Designing a helical minibinder for a Toprim domain protein

The binder covered a mostly helical surface of a Toprim domain-containing protein from the DPANN group, where aromatic and aliphatic side chains lay among histidines and charged residues. All structures and binding outcomes described here were computed, and none was measured.

Target sequence: MIQKIQLTYTEKVNKINKIQDWLEQLKESEKLILVEGKKDKQTLENLGITKIITLNKPFYKIIEEISLNHKEIIILTDLDKEGKHLYSRLKHGLQRNGVKIDTKFREFLFKETKASTIEGLKNNFSK

Starting binder, 81 residues: QPPPSATPPSFLRRLRRIRRYFRRRSRRLDARGLAREVEATLDALDAIFWEVLANEVEGPDEIFDEILEIEDEIVRARRAR

Backbone model:
């Protein structure tokens, strides 16, 4: 009983610390972050992220804009089936134009959270 | 259920028509005309991409691969001019 409770508590604290570290690293990266929509953008803005754009234009226009101004970006489309297809299409187009994709931040979310959407990340942070 | 026009074979037929139309048109265009035709084709591909997602088409990978292949072809054609 006591050992199981402490292991569960320790696991929760470690997960909270990893997710907080992820958020701080994301902020410190200062890379442009591409998300699907306004709710995703608002969620990240409430967490202190500032360089965020949405898919509010045709793909080729988004890709051209990014390619002119950025050498590396982070793509945080939702983690569900549709978000994976969006990710693959955006990554292909950006890489074709010489933009590097930092995959580690999205890969962390698959490994360490149960969130299926970016707006759902708010449930992983206190306050 | 998706309508009959929202099946993988029907999307692939639409993509092949888009590709053939682009190839036919692009031969007779100068660089400015080609740039406009490329944008129009990319808009059509985007529309198909979103339609496939909205209809939750089963097994969509072949459709998405074809979209990427057409994109690569038309961008290459523009750069060659």
């Amino acid at each position: 009983m006591i050992q199981k409770i402490q292991l569960t508590y320790t696991e929760k604290v470690n997960k909270i610390n990893k997710i907080q570290d992820w958020l701080e690293q994301l902020k410190e990266s200062e890379k442009l972050i591409l998300v699907e929509g306004k709710k995703d953008k608002q969620t990240l803005e409430n967490l202190g992220i500032t360089k965020i754009i949405t898919l509010n234009k045709p793909f080729y226009k988004i890709i051209e804009e990014i390619s002119l101004n950025h050498k590396e970006i982070i793509i945080l489309t939702d983690l569900d089936k549709e978000g994976k297809h969006l990710y693959s299409r955006l990554k292909h187009g950006l890489q074709r134009n010489g933009v590097k994709i930092d995959t580690k931040f999205r890969e962390f979310l698959f490994k360490e959270t149960k969130a299926s959407t970016i707006e759902g990340l708010k449930n992983n942070f206190s306050k | 259920q998706p309508p009959p026009s929202a099946t993988p074979p029907s999307f692939l037929r639409r993509l092949r028509r888009i590709r053939r139309y682009f190839r036919r048109r692009s031969r007779r265009l100068d660089a400015r005309g080609l740039a406009r035709e490329v944008e129009a084709t990319l808009d059509a591909l985007d529309a198909i991409f979103w339609e496939v997602l909205a209809n939750e088409v089963e097994g969509p990978d072949e459709i998405f691969d074809e979209i990427l292949e057409i994109e690569d072809e038309i961008v290459r054609a523009r750069r060659a001019r």

In the starting model, the binder's second helix laid Glu39, Leu42 and Asp43 against target Tyr60. Further along, binder Phe49, Trp50 and Leu53 covered a patch formed by target Phe59, Glu82, His85 and Leu86. From the third helix, Phe64 met target His85 and Leu68 met target His92. Binder Asp46 and Glu71 formed salt bridges with target Arg89, and binder Asp72 formed one with target Arg96. Each candidate was made by mutating the best design so far, initially this one, and was compared with it.

The first candidate changed Tyr21 to Arg in the first helix, and predicted binding was essentially unchanged. Neither side chain made steady contact with the target, which probably explained the indifference. The starting design was retained.

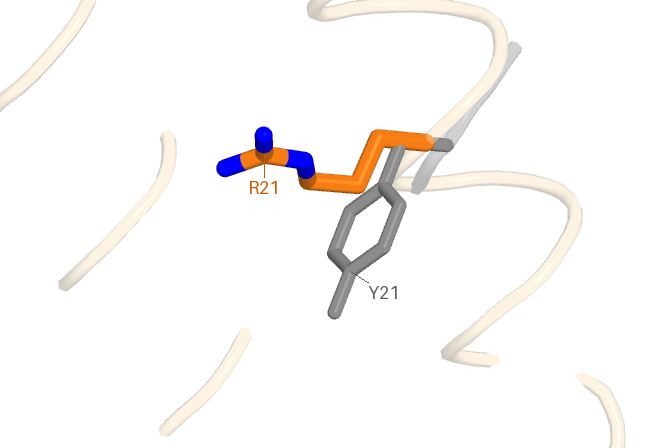
Binder Tyr21 to Arg, with the old side chain gray and the new one orange; target residues, blue in these close-ups, are too distant to appear here. Dashes in these pictures mark polar contacts in a single prediction; the text counts only contacts that most of the models share.

Mutating Asp46 to Thr, Phe64 to Tyr and Leu68 to Asn together greatly reduced predicted binding. Asp46 had paired with target Arg89 and hydrogen bonded to the backbone of target Phe59, whereas the uncharged threonine held no steady contact. The binder shifted, and although Tyr64 and Asn68 made hydrogen bonds to target His85 and Arg89, respectively, binder Phe49 and Trp50 came off target Phe59. The new polar contacts apparently did not compensate, though no single mutation could be blamed.

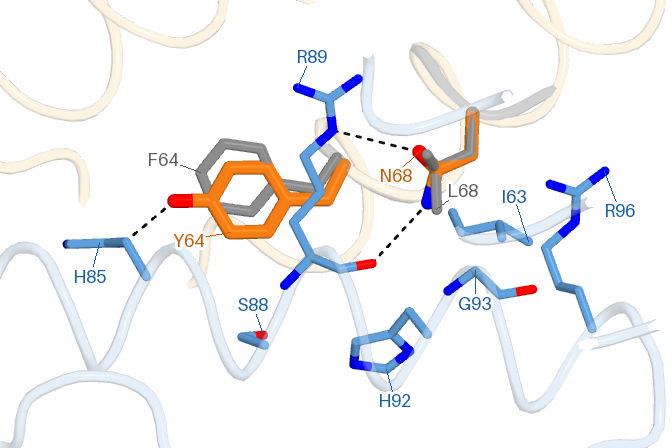
Leu68 to Asn and Phe64 to Tyr near target His85, Ser88, Arg89 and His92, with the old binder overlaid on the new pose.

Leu42 to Ile with Leu45 to Phe, both in the second helix, had a strongly negative predicted effect. Leu42 had rested on target Tyr60, while Leu45 had only grazed target Arg89. The calculation found no reliable placement for this candidate, leaving it unclear whether the branched isoleucine, the larger ring or both were responsible.

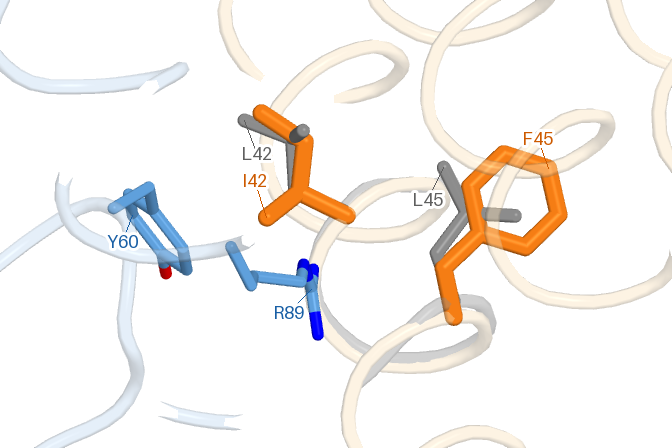
Leu42 to Ile and Leu45 to Phe near target Tyr60 and Arg89, with the candidate overlaid on the earlier pose.

A candidate combining Asp43 to Ala, Phe49 to Asn and Leu68 to Phe was disfavored by the calculation. Alanine gave up the hydrogen bond to target Tyr60, and asparagine kept none of the packing of Phe49 against target Phe59, His85, Leu86 and Arg89. The binder adopted a different pose, with Phe68 on much of that same patch. This suggested that the patch attracted a hydrophobic ring, even at the cost of rearrangement.

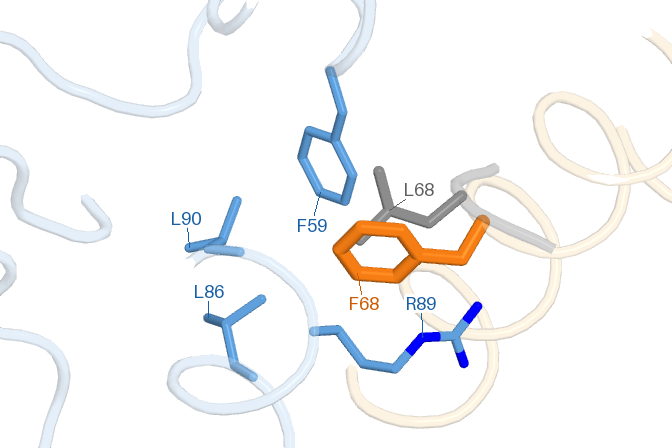
Leu68 to Phe among target Phe59, Leu86, Arg89 and Leu90, with the old binder overlaid on the new pose.

Changing Leu42 to Tyr alone improved predicted binding. Like the leucine, the tyrosine packed against target Tyr60, and its flat ring may have offered a better matching surface. Elsewhere, binder Arg78 gained a salt bridge to target Glu64, and binder Asp43 lost its hydrogen bond to target Tyr60. This candidate became the best design so far.

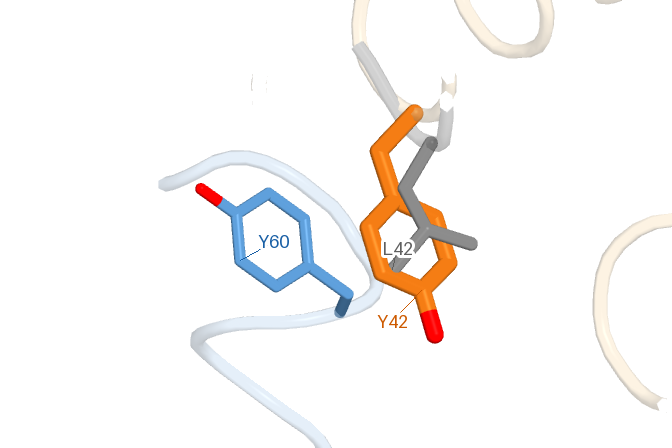
Binder Leu42 to Tyr beside target Tyr60.

With Leu53 to Tyr and Glu71 to Tyr, predicted binding fell sharply. Leu53 had fitted against target Glu82 and His85, and Glu71 had paired with target Arg89. The candidate added bulk at one site and removed a charge at the other, but it yielded no dependable model of the complex, and the effects could not be separated.

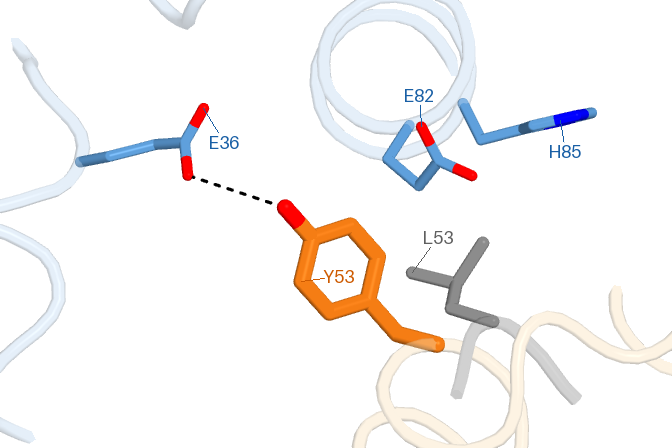
Binder Leu53 to Tyr near target Glu82 and His85.

The predicted effect of Pro60 to Lys, at the start of the binder's third helix, was negative. The proline had only brushed target His85, and the lysine found no steady partner. Binder Phe49 lost contact with target His85, and the salt bridge from binder Asp72 to target Arg96 disappeared. Proline often suits the first turn of a helix, so it may have helped position this one.

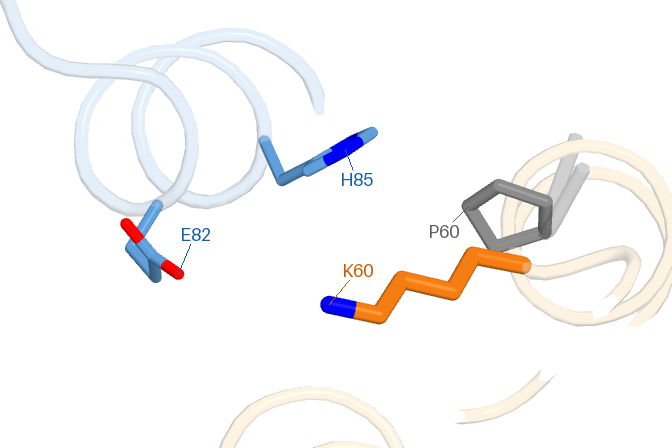
Binder Pro60 to Lys near target Glu82 and His85.

Glu71 to Asp, on its own, was strongly disfavored. The glutamate had formed a salt bridge with target Arg89, and after the mutation the binder could not be placed with confidence. Aspartate carries the same charge on a side chain one methylene shorter, so reach probably mattered as well as charge, although its weaker preference for helices may have contributed.

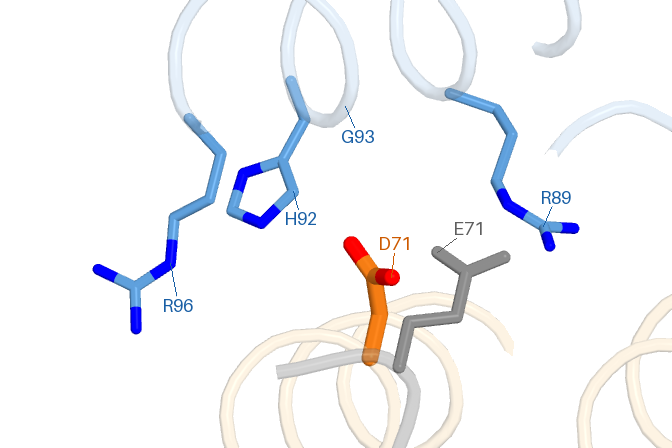
Binder Glu71 to Asp near target Arg89, His92 and Arg96.

Replacing Leu53 with Phe greatly reduced predicted binding. The ring still touched target Glu82 and His85, but binder Phe49 no longer packed against that histidine, and binder Asp72 shifted its packing from target Arg96 to His92. The rigid ring may have nudged its neighbors, though these modest changes did not account for so large a drop.

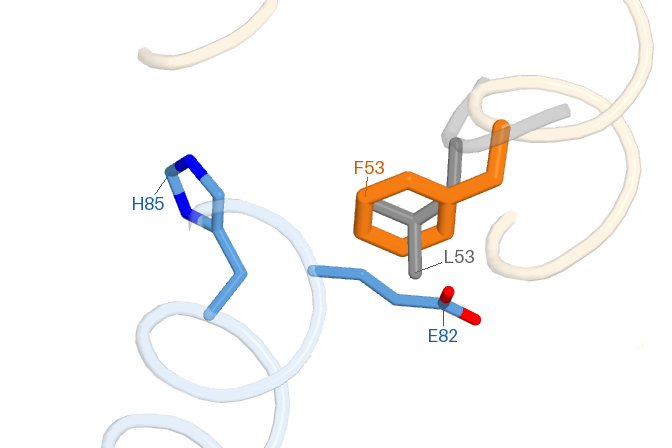
Binder Leu53 to Phe against target Glu82 and His85.

The combination of Val38 to Ser, Glu56 to Asp and Leu68 to Phe was favored by the calculation. Position 38 made no steady target contact before or after. In the loop between the second and third helices, Asp56 formed a salt bridge with target Lys81 that the glutamate had not made. Phe68 kept the leucine's contacts with target Arg89 and His92 and extended to Ser88, this time with binder Phe49 still in place. Either gain could have helped, and all three mutations were carried forward.

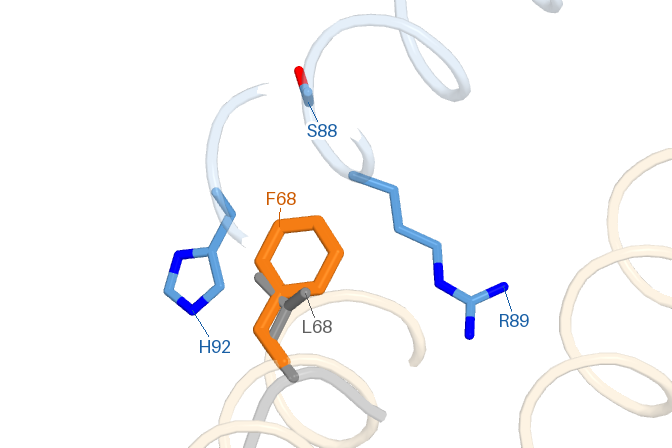
Binder Leu68 to Phe against target Ser88, Arg89 and His92.

Asp43 to Leu together with Arg76 to Asp improved predicted binding. Asp43 had by now only a marginal contact with target Tyr60, whereas leucine packed against both Pro58 and Tyr60, a natural setting for a nonpolar side chain. In the third helix, Arg76 had held a positive charge near target Arg96, and aspartate replaced that likely repulsion with a salt bridge. Their separate contributions were unknown, and the pair entered the best design so far.

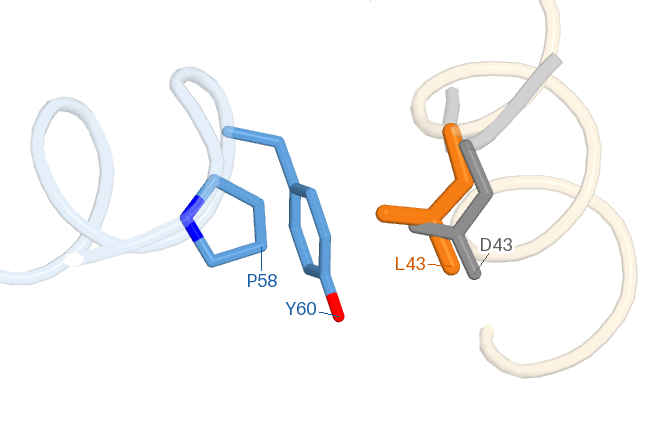
Binder Asp43 to Leu against target Pro58 and Tyr60.

For Phe49 to Ile, Ile67 to Val and Glu71 to Ala, the predicted effect was strongly negative. The mutations removed the ring on the target's Phe59 and Leu86 patch, trimmed a side chain at the fringe of target Arg89, and deleted a carboxylate paired with that arginine. No credible bound arrangement emerged, plausibly because packing and charge pairing were lost together.

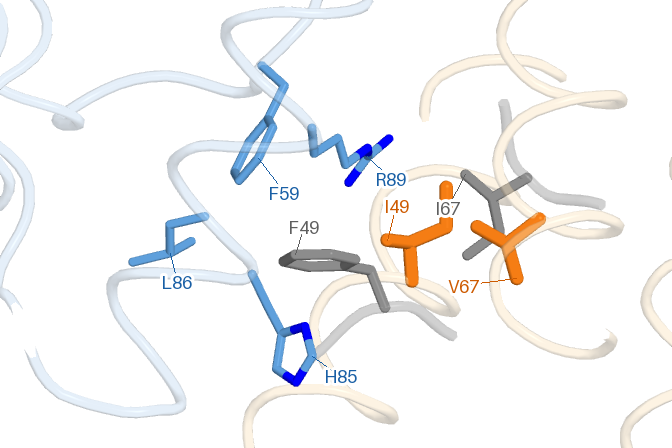
Phe49 to Ile and Ile67 to Val near target Phe59, His85, Leu86 and Arg89, with the candidate overlaid on the earlier pose.

Predicted binding dropped steeply with Phe68 to Tyr and Glu71 to Arg. Phe68 had lain against target Ser88, Arg89 and His92, and the candidate's position on the target was too uncertain to assign new contacts. Putting a positive charge where Glu71 had paired with target Arg89 was the likelier cause, but the added hydroxyl was not tested alone.

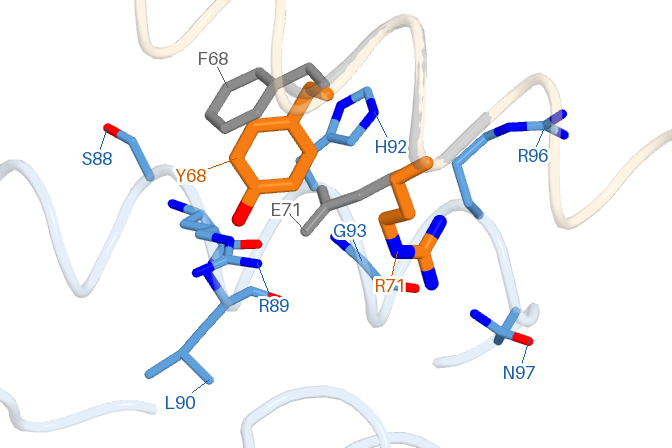
Phe68 to Tyr and Glu71 to Arg near target Arg89, His92 and Arg96, with the candidate overlaid on the earlier pose.

Leu53 to Tyr, now by itself, reduced predicted binding. The tyrosine preserved the packing on target Glu82 and His85 and added a hydrogen bond to the histidine, but nearby binder Asp56 lost its salt bridge to target Lys81. Together with the phenylalanine result, this suggested that the site accommodated leucine more readily than an aromatic ring.

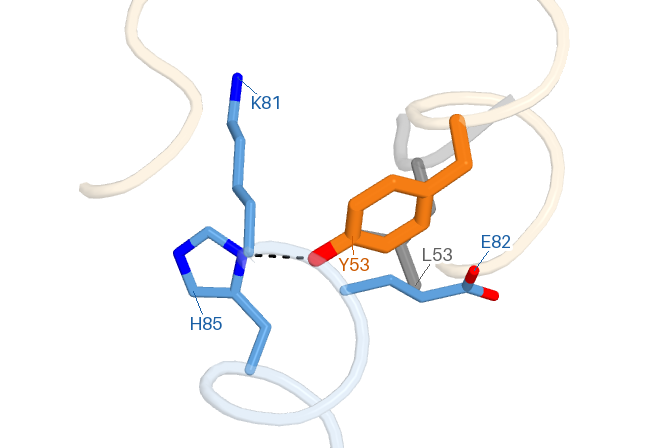
Binder Leu53 to Tyr near target Lys81, Glu82 and His85.

The calculation strongly disfavored Phe64 to Ile with Glu71 to Tyr. Isoleucine still touched target His85, and the tyrosine lay against target Arg89 and Gly93, but the salt bridge was gone. Packing on the arginine seemed a poor substitute for pairing with its charge, though losing the ring at position 64 may also have mattered.

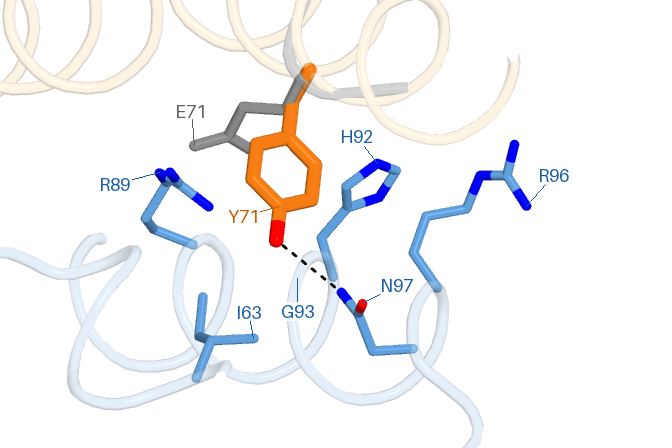
Binder Glu71 to Tyr near target Arg89, His92, Gly93 and Arg96.

Tyr42 to Phe, Phe64 to Gln and Ile67 to Arg together greatly reduced predicted binding. Phe42 stayed on target Tyr60, while Gln64 traded packing on target His85 for a hydrogen bond to Ser88. Arg67 brought a positive charge close to target Arg89. That repulsion and the lost packing were both plausible causes.

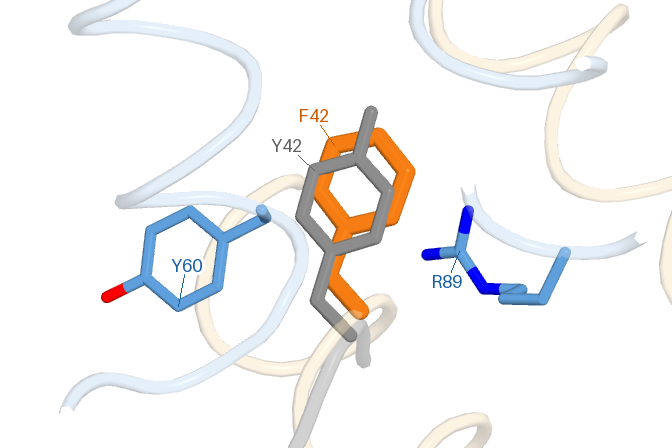
Binder Tyr42 to Phe, with target Tyr60 and Arg89.

The single mutation Phe49 to Tyr had a negative predicted effect. The ring remained against target Phe59, Leu86 and Arg89, and the side chain gained hydrogen bonds to the backbone of target His85 and Leu86, but it no longer packed on His85. Fitting a hydroxyl into this snug site may have cost more than those bonds returned.

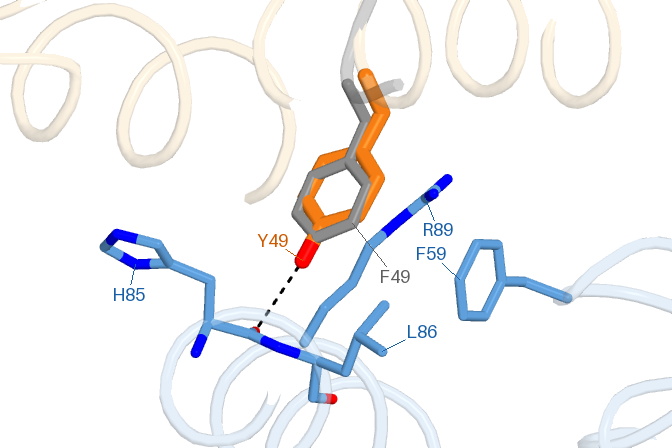
Binder Phe49 to Tyr among target Phe59, His85, Leu86 and Arg89.

The best design overall carried Val38 to Ser, Leu42 to Tyr, Asp43 to Leu, Glu56 to Asp, Leu68 to Phe and Arg76 to Asp. Its predicted binding was greatly improved over the starting design, and its interface was modelled with confidence.

Final binder: QPPPSATPPSFLRRLRRIRRYFRRRSRRLDARGLARESEATYLALDAIFWEVLANDVEGPDEIFDEIFEIEDEIVDARRAR

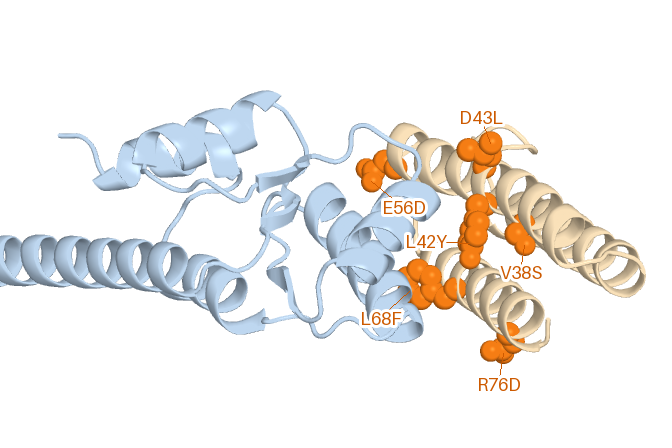
The final complex, with the target pale blue, the binder pale orange and the side chains that differ from the start as orange spheres.

For this target, the predictions favored a hydrophobic center bordered by acidic side chains. Binder Phe49 and Trp50 covered target Phe59 and Leu86, with Leu53 and Phe64 against target His85 and Phe68 against target Arg89 and His92. At one end, binder Tyr42 and Leu43 supplied aromatic and aliphatic packing on target Tyr60. The target's positive charges were met by binder Asp56 at Lys81, Asp46 and Glu71 at Arg89, and Asp72 and Asp76 at Arg96. Single mutations gave the clearest support for Tyr42, Phe49, Leu53, Pro60 and Glu71, while the other preferences rested on combined mutations or modelled contacts.

The predictions argued against shortening or replacing binder Glu71, putting an aromatic ring at position 53, adding a hydroxyl to Phe49 or exchanging Pro60 for lysine. Less directly, they disfavored positive charges near target Arg89 and Arg96, and new hydrogen bonds gained at the expense of existing packing or salt bridges.